The target is pyridoxamine 5-phosphate oxidase from Bacteroidales.

Target sequence: MEKALAFLKEHTTVALATVENDSPKIRVFQIMKQEGTVFYFATNPKKEIYSQLQQNRHVEFLVMDGNISVRVAGEASLQVADDVAQEIYRNNPVLHRFHNTYRTIAYFSIVAEKIDYYDLGTSPITFESYSLI

Starting nanobody, numbered sequentially: QVQLVESGGGLAKPGGSLRLSCVATGTSFSINPAGWYRQAPGKDRELVAEINPDGDIKYADSVKGRFTISRDDAKNAVYLQMSDLKSEDTAVYYCNILVDFGGGSYAVVRDYWGQGTRVTVSS

Computed backbone of the complex, before any changes:
């Protein structure tokens, strides 16, 4: 699992899937903070993803670089601690171009339930799956 | 495609007024920060005014009290009302938008620029 978590710290731009009325929706997100197997994100509350997460918290995200890919399945929470929200705002300069205060941003966390690690560059091919629930 | 079309530049006398307009297609000012920059001959492009999606506004010190930025979400337009014009305001004025291609994720962003509209202030 340490290889998967280290890979996610170095590759923070991920494809994130949500659900809307039984349909998958996917877009690119940046992991803005990682605490072990908890991952934090920011979004614009005016966008459809905000309501999607309110109605269905089941999510998955994936990132790939070269022969290595990591997939995280888990549940989203819109309840992000105020000090974490302030830290994310402070540490991510792009947010300052869009928002003058951390209070106008919608934050969410994903608590990982399963992490899959693939390395197609090994012989035999590496696949490791970690169930956290 | 993102496109910005500026208008409203021209010749003004000191103390005069001009209103610049910028209309966007392919994106929206309501969810992306936008502004006006200017470049005088022999100088670097500098920020004049910026309005963000929250409606908060920043001005360069040299234009505070004289210029007003505004946004019309229905027309998808940003305006710069310039008053009490001075010779040092002579420049090409560029409309700018910072577009978030991640659909509200802030993951992939890019600045776009208009072609520029010339403002000349001379007696």
């Amino acid at each position: 699992m340490e290889k998967a978590l280290a890979f996610l710290k170095e590759h923070t731009t991920v494809a994130l899937a949500t659900v809307e009325n039984d349909s998958p929706k996917i877009r690119v997100f940046q992991i803005m903070k990682q605490e072990g197997t908890v991952f934090y994100f920011a979004t614009n509350p005016k966008k459809e993803i905000y309501s999607q997460l309110q109605q269905n918290r089941h999510v998955e995200f994936l990132v790939m670089d070269g022969n290595i890919s990591v997939r995280v399945a888990g549940e989203a929470s819109l309840q992000v601690a105020d000090d974490v929200a302030q830290e994310i705002y402070r540490n991510n300069p792009v947010l300052h171009r869009f928002h003058n205060t951390y209070r106008t941003i919608a934050y969410f966390s994903i608590v990982a339930e399963k992490i899959d690690y693939y390395d197609l560059g090994t012989s035999p091919i590496t696949f490791e799956s970690y169930s956290l629930i | 495609q993102v496109q910005l079309v500026e208008s409203g530049g021209g010749l003004a006398k000191p103390g005069g007024s001009l209103r610049l307009s910028c209309v966007a297609t392919g994106t929206s000012f309501s969810i992306n920060p936008a502004g006006w920059y200017r470049q005088a001959p022999g100088k670097d492009r500098e920020l004049v005014a910026e309005i963000n999606p929250d409606g908060d506004i920043k001005y360069a010190d040299s234009v505070k009290g004289r210029f007003t930025i505004s946004r019309d979400d229905a027309k998808n337009a940003v305006y710069l009302q310039m008053s009490d014009l001075k010779s040092e305001d002579t420049a090409v004025y560029y409309c700018n938008i910072l577009v978030d291609f991640g659909g509200g994720s802030y993951a992939v962003v890019r600045d776009y620029w208009g072609q520029g509209t010339r403002v000349t202030v001379s007696s």

All structures and binding outcomes here are computed predictions, not measurements.

Predicted affinity for the D56→R, G103→R, D111→E variant stays about level with the starting design, the first parent. In CDR2, R56 still touches the target's N100 but loses the aspartate's hydrogen bond. In CDR3, R103 only skims the surface, and E111 preserves the salt bridge to target R97. The parent is unchanged.

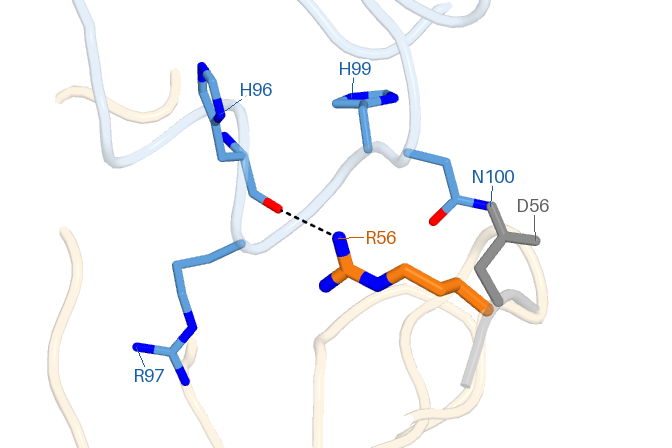
D56→R beside target H96, R97, H99 and N100, with the old side chain gray, the new one orange and target residues blue. Only one of the repeated predictions is pictured each time, with dashes for its possible hydrogen bonds; the text goes by what most predictions agree on, which may be fewer bonds.

With N32→I, L98→G and Y106→A, the binder is predicted to hold about as tightly as the parent, which stays. In CDR3, Y106 lies among target M32, A42, T43, N44, L95 and F98 and hydrogen-bonds to H99; alanine reaches only V94 and F98. G98 largely gives up leucine's contact with target R97 and F98. New hydrogen bonds, from binder N96 to target R97 and binder G102 to target K47, may compensate.

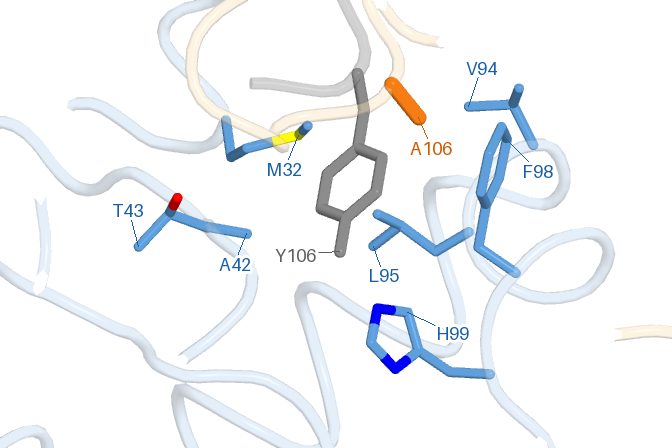
Y106→A with target M32, A42, T43, V94, L95, F98 and H99.

The D56→E, S105→R, A107→L variant is expected to bind about as strongly as the parent and is set aside. R105 loses serine's hydrogen bond to the target's V28 backbone, and L107 keeps only Q30 from alanine's contact with the V28–Q30 strand. Fresh contacts, including binder I31 against target N44, may offset these losses.

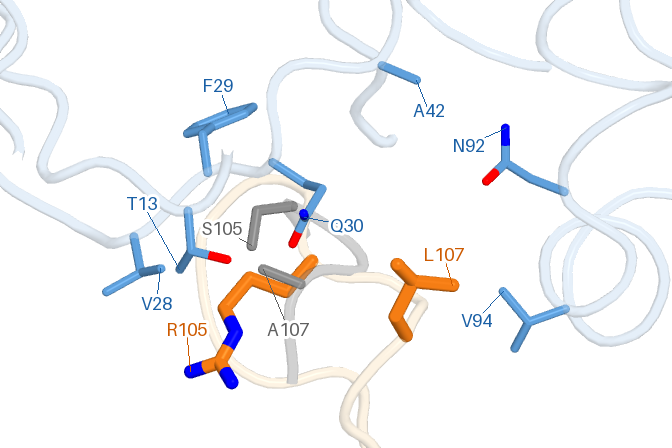
S105→R and A107→L near target V28, F29 and Q30.

When P33→L, D56→Q and G103→V are introduced, the predicted complex is weaker, and the parent stands. The variant cannot be placed reliably, so its contacts are unknown. In the parent, the compact ring of CDR1's P33 rests against target R97 and F98. Leucine may fit there less well, although the other substitutions could be responsible.

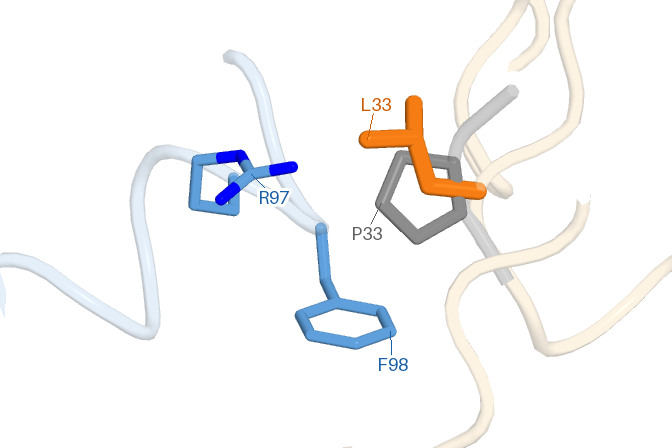
P33→L beside target R97 and F98.

When N52→D, D56→G and S105→K enter the parent, predicted binding declines, and they are dropped. No dependable binding mode emerges. All three original residues make hydrogen bonds, N52 and D56 to target N100 and S105 to the target's V28 backbone, so disturbing them together may be too costly.

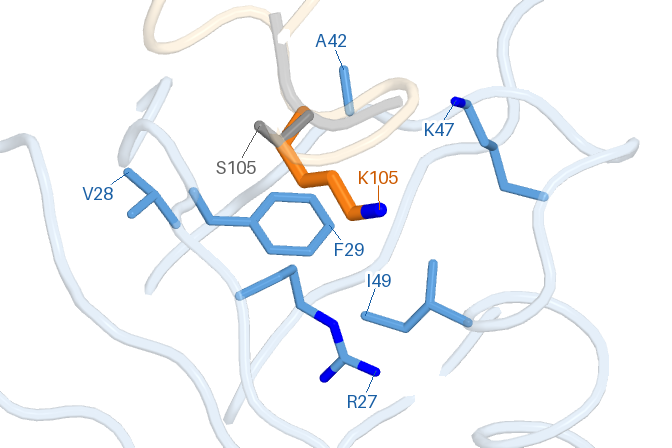
S105→K near target R27, V28, F29 and K47.

Predicted affinity for the N52→S, D100→S, D111→L variant is essentially unchanged, and so is the parent. Binder S100 still meets target F98, but S52 and L111 make no lasting contact. Target R97 loses its salt bridges to both D111 and E50 of the binder. The contacts do not explain this tolerance, which suggests that the bridges are dispensable here.

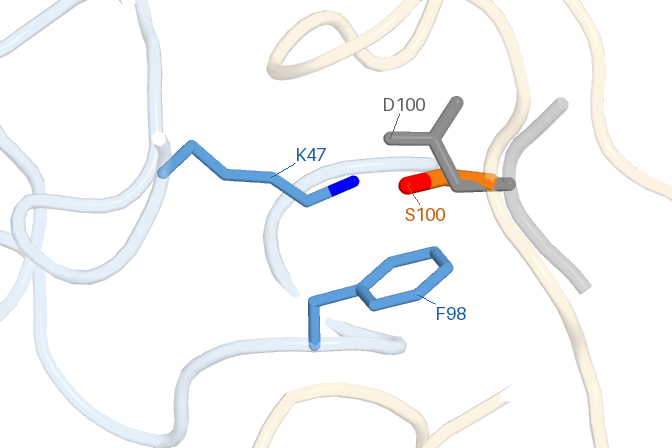
D100→S with target K47 and F98.

With I31→S, N96→P and G104→R, the binder is predicted to hold more loosely than the parent, which remains. Its placement is uncertain. The parent's G104 makes backbone hydrogen bonds to target T43 and N44, where arginine may be hard to accommodate. Proline at binder position 96 could also distort the base of CDR3.

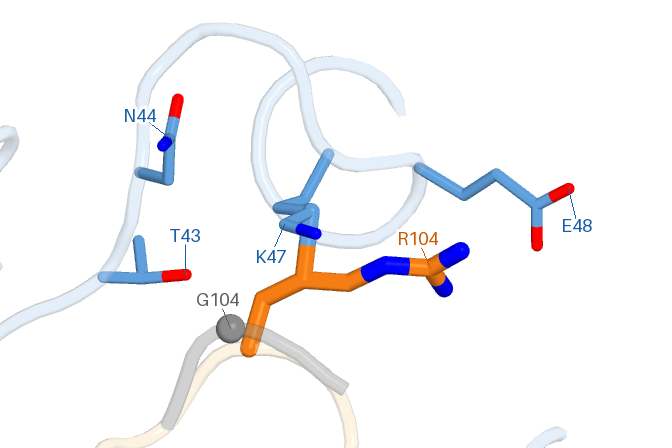
G104→R beside target T43, N44, K47 and E48.

The I31→T, G104→V, Y106→Q variant is computed to bind about as strongly as the parent and does not replace it. CDR3 shifts: V104 takes over part of the tyrosine's hydrophobic site, touching target M32, V94 and L95, while Q106 makes a backbone hydrogen bond to target Q30. T31 reaches target K46. Valine may thus be standing in for the missing ring.

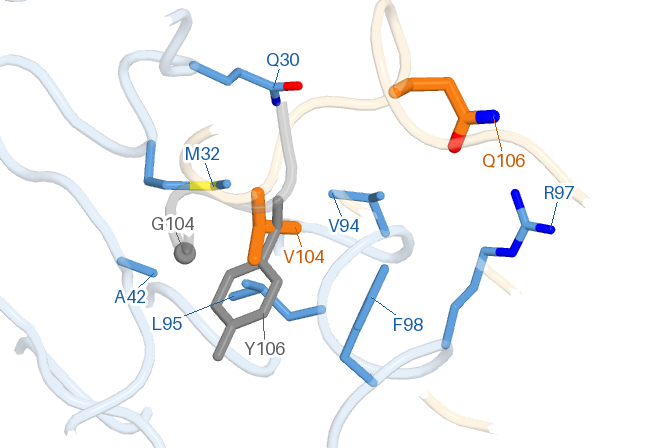
Y106→Q and G104→V near target Q30, M32, V94 and L95, with the old binder laid onto the new pose.

When S30→D, P33→G and G103→A are introduced, the modelled complex is weaker, so the parent is kept. D30 remains peripheral near target K46, and A103 gains contact with target R27. G33 only grazes target R97 and F98, making the loss of proline's packing and rigidity a plausible cause.

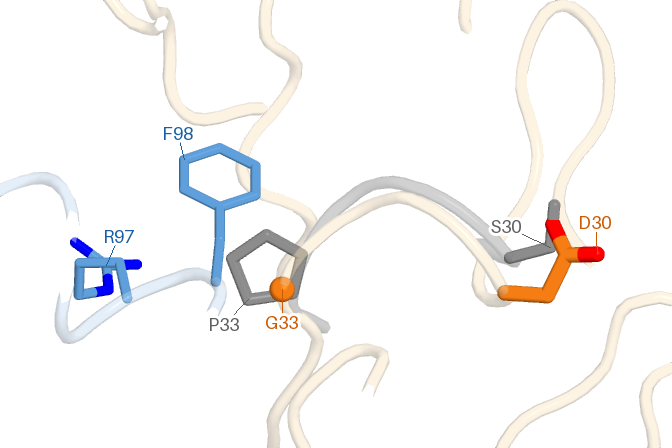
P33→G and S30→D, with target R97 and F98.

When E50→Q, G102→D and G103→E are added, predicted binding holds steady, leaving the parent in place. D102 settles against target R27 and V28 and hydrogen-bonds to the V28 backbone. However, neutral Q50 gives up the salt bridge to target R97, and E103 brings negative charge close to target E48. These effects may cancel.

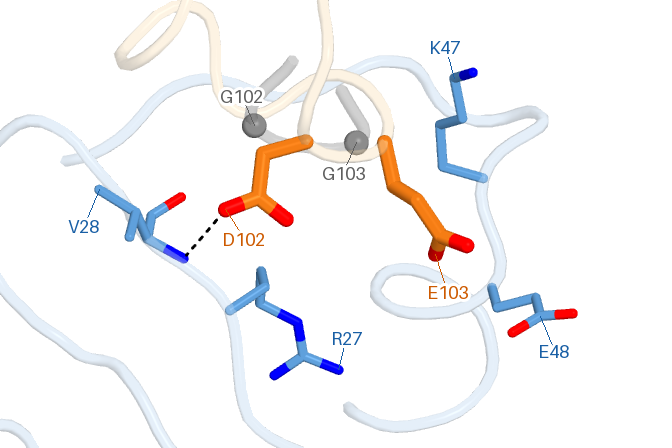
G103→E and G102→D among target R27, V28, K47 and E48.

Predicted affinity for the S30→L, Y106→F, V109→T variant goes up, and it becomes the parent. F106 loses the hydrogen bond to target H99 but keeps its ring against M32, A42, T43, L95 and F98, a largely nonpolar site that may not need a hydroxyl. T109 retains valine's contacts with target V94 and F98, and L30 stays marginal. Binder D54 and N96 gain hydrogen bonds to target H99 and R97, respectively. No single substitution can be credited.

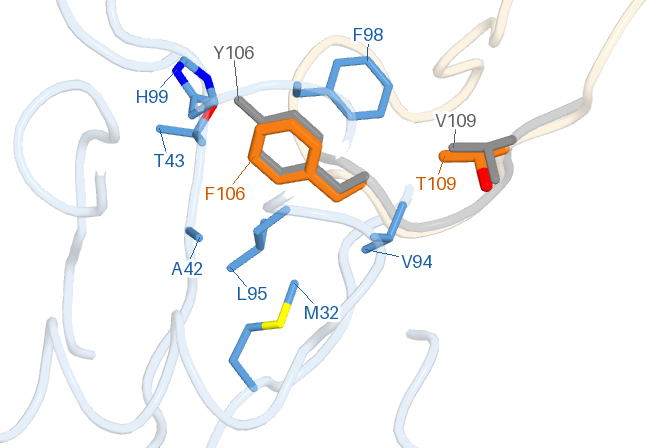
Y106→F and V109→T with target M32, A42, T43, V94, L95, F98 and H99.

With I31→V, P53→L and D54→L, the binder is expected to hold more loosely than its new parent and is discarded. V31 and L53 keep much the same contacts as before. L54 still touches target T104 but cannot make aspartate's hydrogen bonds to T104 and H99, so this polar patch may suit a hydrophobic side chain poorly.

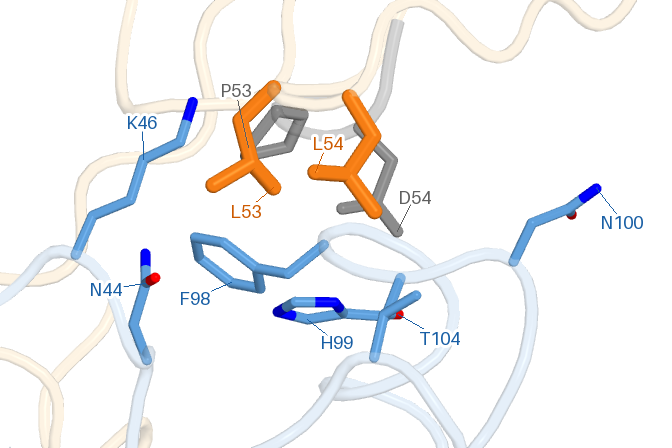
D54→L and P53→L near target F98, H99, N100 and T104.

The D54→Y, D56→F, K58→Y variant is predicted to bind far more weakly than the parent, which carries on. No trustworthy arrangement is found. Three aromatic rings replace charged CDR2 side chains facing target H96, H99, N100 and T104, and they may be too bulky and nonpolar for that surface.

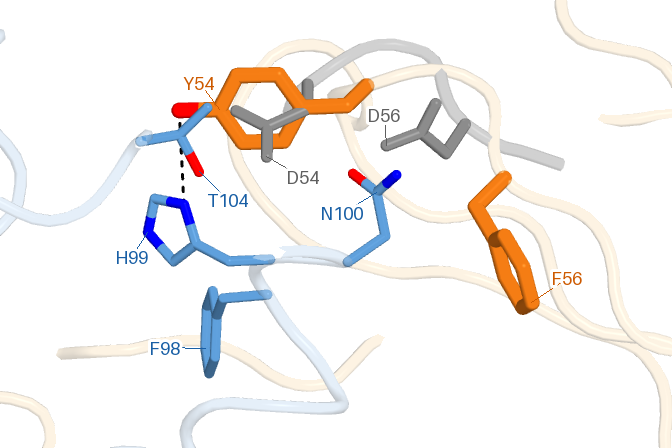
D54→Y and D56→F beside target F98, H99, N100 and T104.

When L98→P, G104→V and F106→M are introduced, the predicted complex is weaker, and the parent stays. As in the earlier G104→V trial, valine moves onto target M32, V94 and L95, while M106 leaves most of the ring's site for Q30 and V94. A similar shift was tolerated before, so the cost may come from giving up phenylalanine or from P98 constraining CDR3, although P98 keeps its contacts.

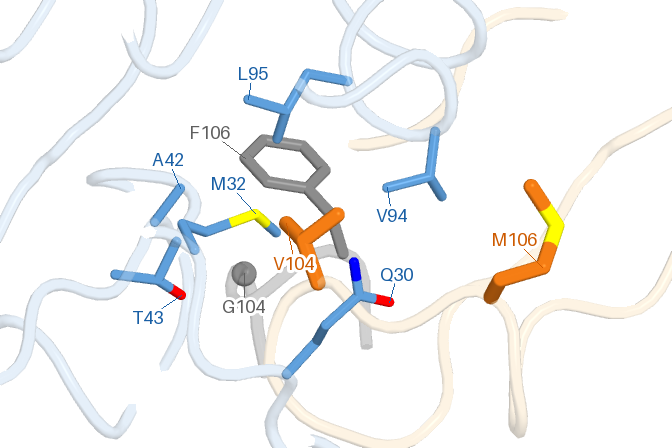
G104→V and F106→M near target Q30, M32, V94 and L95, with the old binder laid onto the new pose.

When I31→D, G102→E and G103→P enter the parent, predicted binding improves greatly, and all three are carried forward. The glycines only brushed the target, whereas E102 lies against its R27 and P103 against its K47. D31 sits loosely near target K47. Acidic residues may complement this basic patch, and proline may stiffen the loop, though no new salt bridge appears. Binder K58 gains a hydrogen bond to the target's H96 backbone, while binder D54 loses its bonds to H99 and T104, so those appear nonessential.

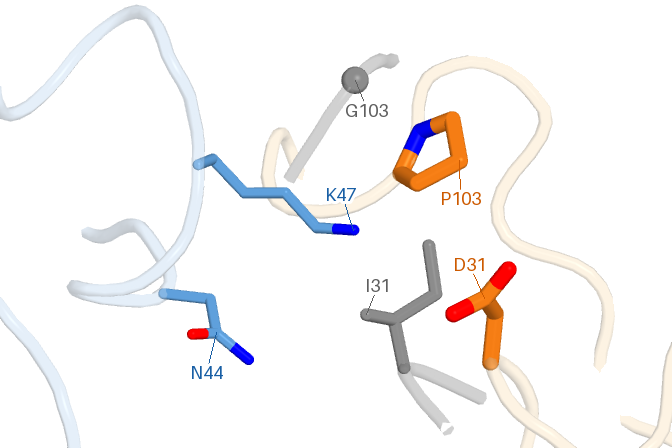
I31→D and G103→P with target N44 and K47.

Predicted affinity for the D31→P, S105→Y, D111→A variant falls sharply, and the parent is retained. The binder has no reliable placement. Since losing D111 was tolerated earlier, likelier causes are proline reshaping CDR1 or tyrosine crowding serine's spot by target V28 and F29.

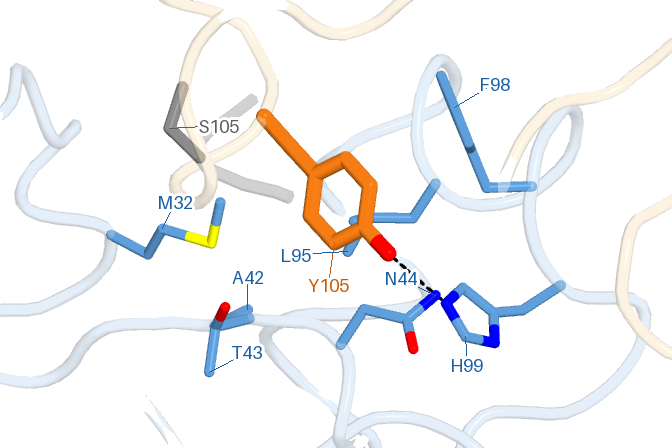
S105→Y, with target M32, A42, T43, N44, L95, F98 and H99.

With K58→R, E102→D and S105→A, the binder is predicted to hold far more loosely than the parent and is not kept. R58 loses lysine's hydrogen bond to target H96 and approaches the like-charged R97. A105 still touches target F29 but lacks the hydroxyl that bonded to the V28 backbone. D102 now bonds there instead, apparently without making up for the losses.

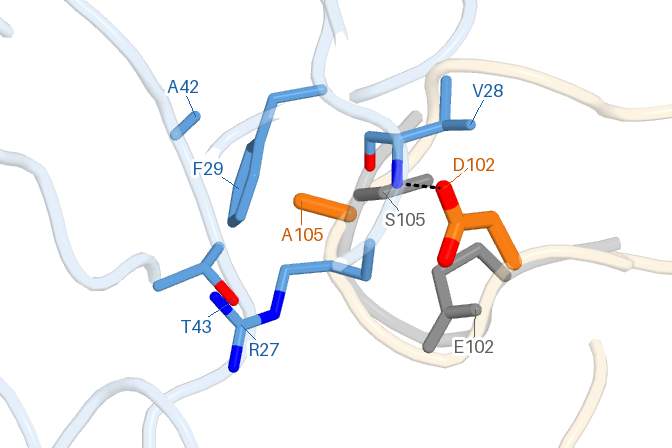
S105→A and E102→D among target R27, V28, F29, A42 and T43.

The P33→D, D56→S, S105→R variant is computed to bind far more weakly than the parent and is rejected. Its contacts cannot be assigned with confidence. S105→R was tolerated in an earlier combination, so suspicion falls more on replacing P33 with a charged residue beside target F98, though the cause is not isolated.

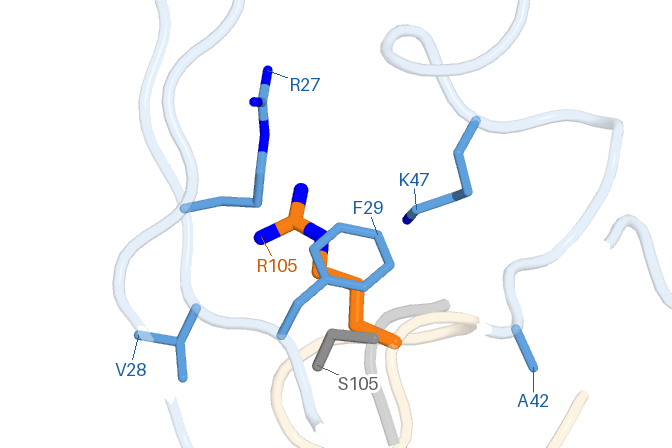
S105→R near target R27, V28, F29, A42 and K47.

The best design carries S30→L, I31→D, G102→E, G103→P, Y106→F and V109→T. It is predicted to bind far better than the start, with moderate confidence in the modelled interface.

Final sequence: QVQLVESGGGLAKPGGSLRLSCVATGTSFLDNPAGWYRQAPGKDRELVAEINPDGDIKYADSVKGRFTISRDDAKNAVYLQMSDLKSEDTAVYYCNILVDFEPGSFAVTRDYWGQGTRVTVSS

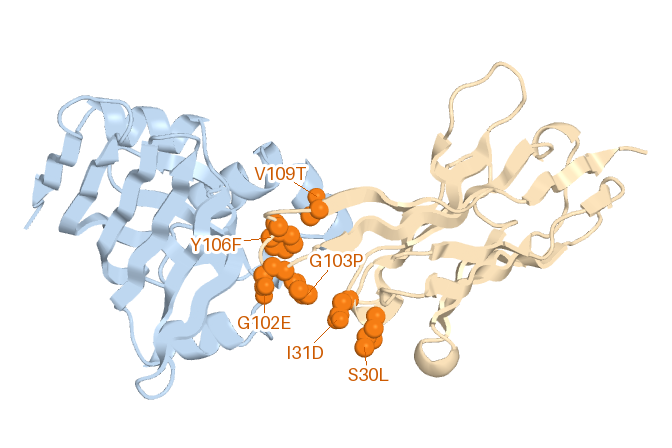
The final complex, with the target pale blue, the binder pale orange and side chains that differ from the start as orange spheres.

The predictions favor a CDR3 that places a hydrophobic group, preferably F106, among target M32, A42, L95 and F98. Small neighbors suit it: G104 bonding to target T43, S105 to the target's V28 backbone, and A107 lying along that strand. Near target R27 and K47, they favor binder E102, P103 and D31, supported only as a set.

Target R97 and F98 form the other center, covered by binder P33, P53, L98 and D100. Every variant that replaces P33 is predicted to bind worse. The salt bridges from binder E50 and D111 to R97 look more negotiable. CDR2 appears best left polar at D54, D56 and K58, with lysine reaching the target's H96 backbone.

The predictions argue against replacing P33, loading CDR2 with hydrophobic bulk, or bringing an arginine close to target R97, and they give no reason to enlarge G104 or S105. Because the substitutions come in groups, each of these preferences remains an inference.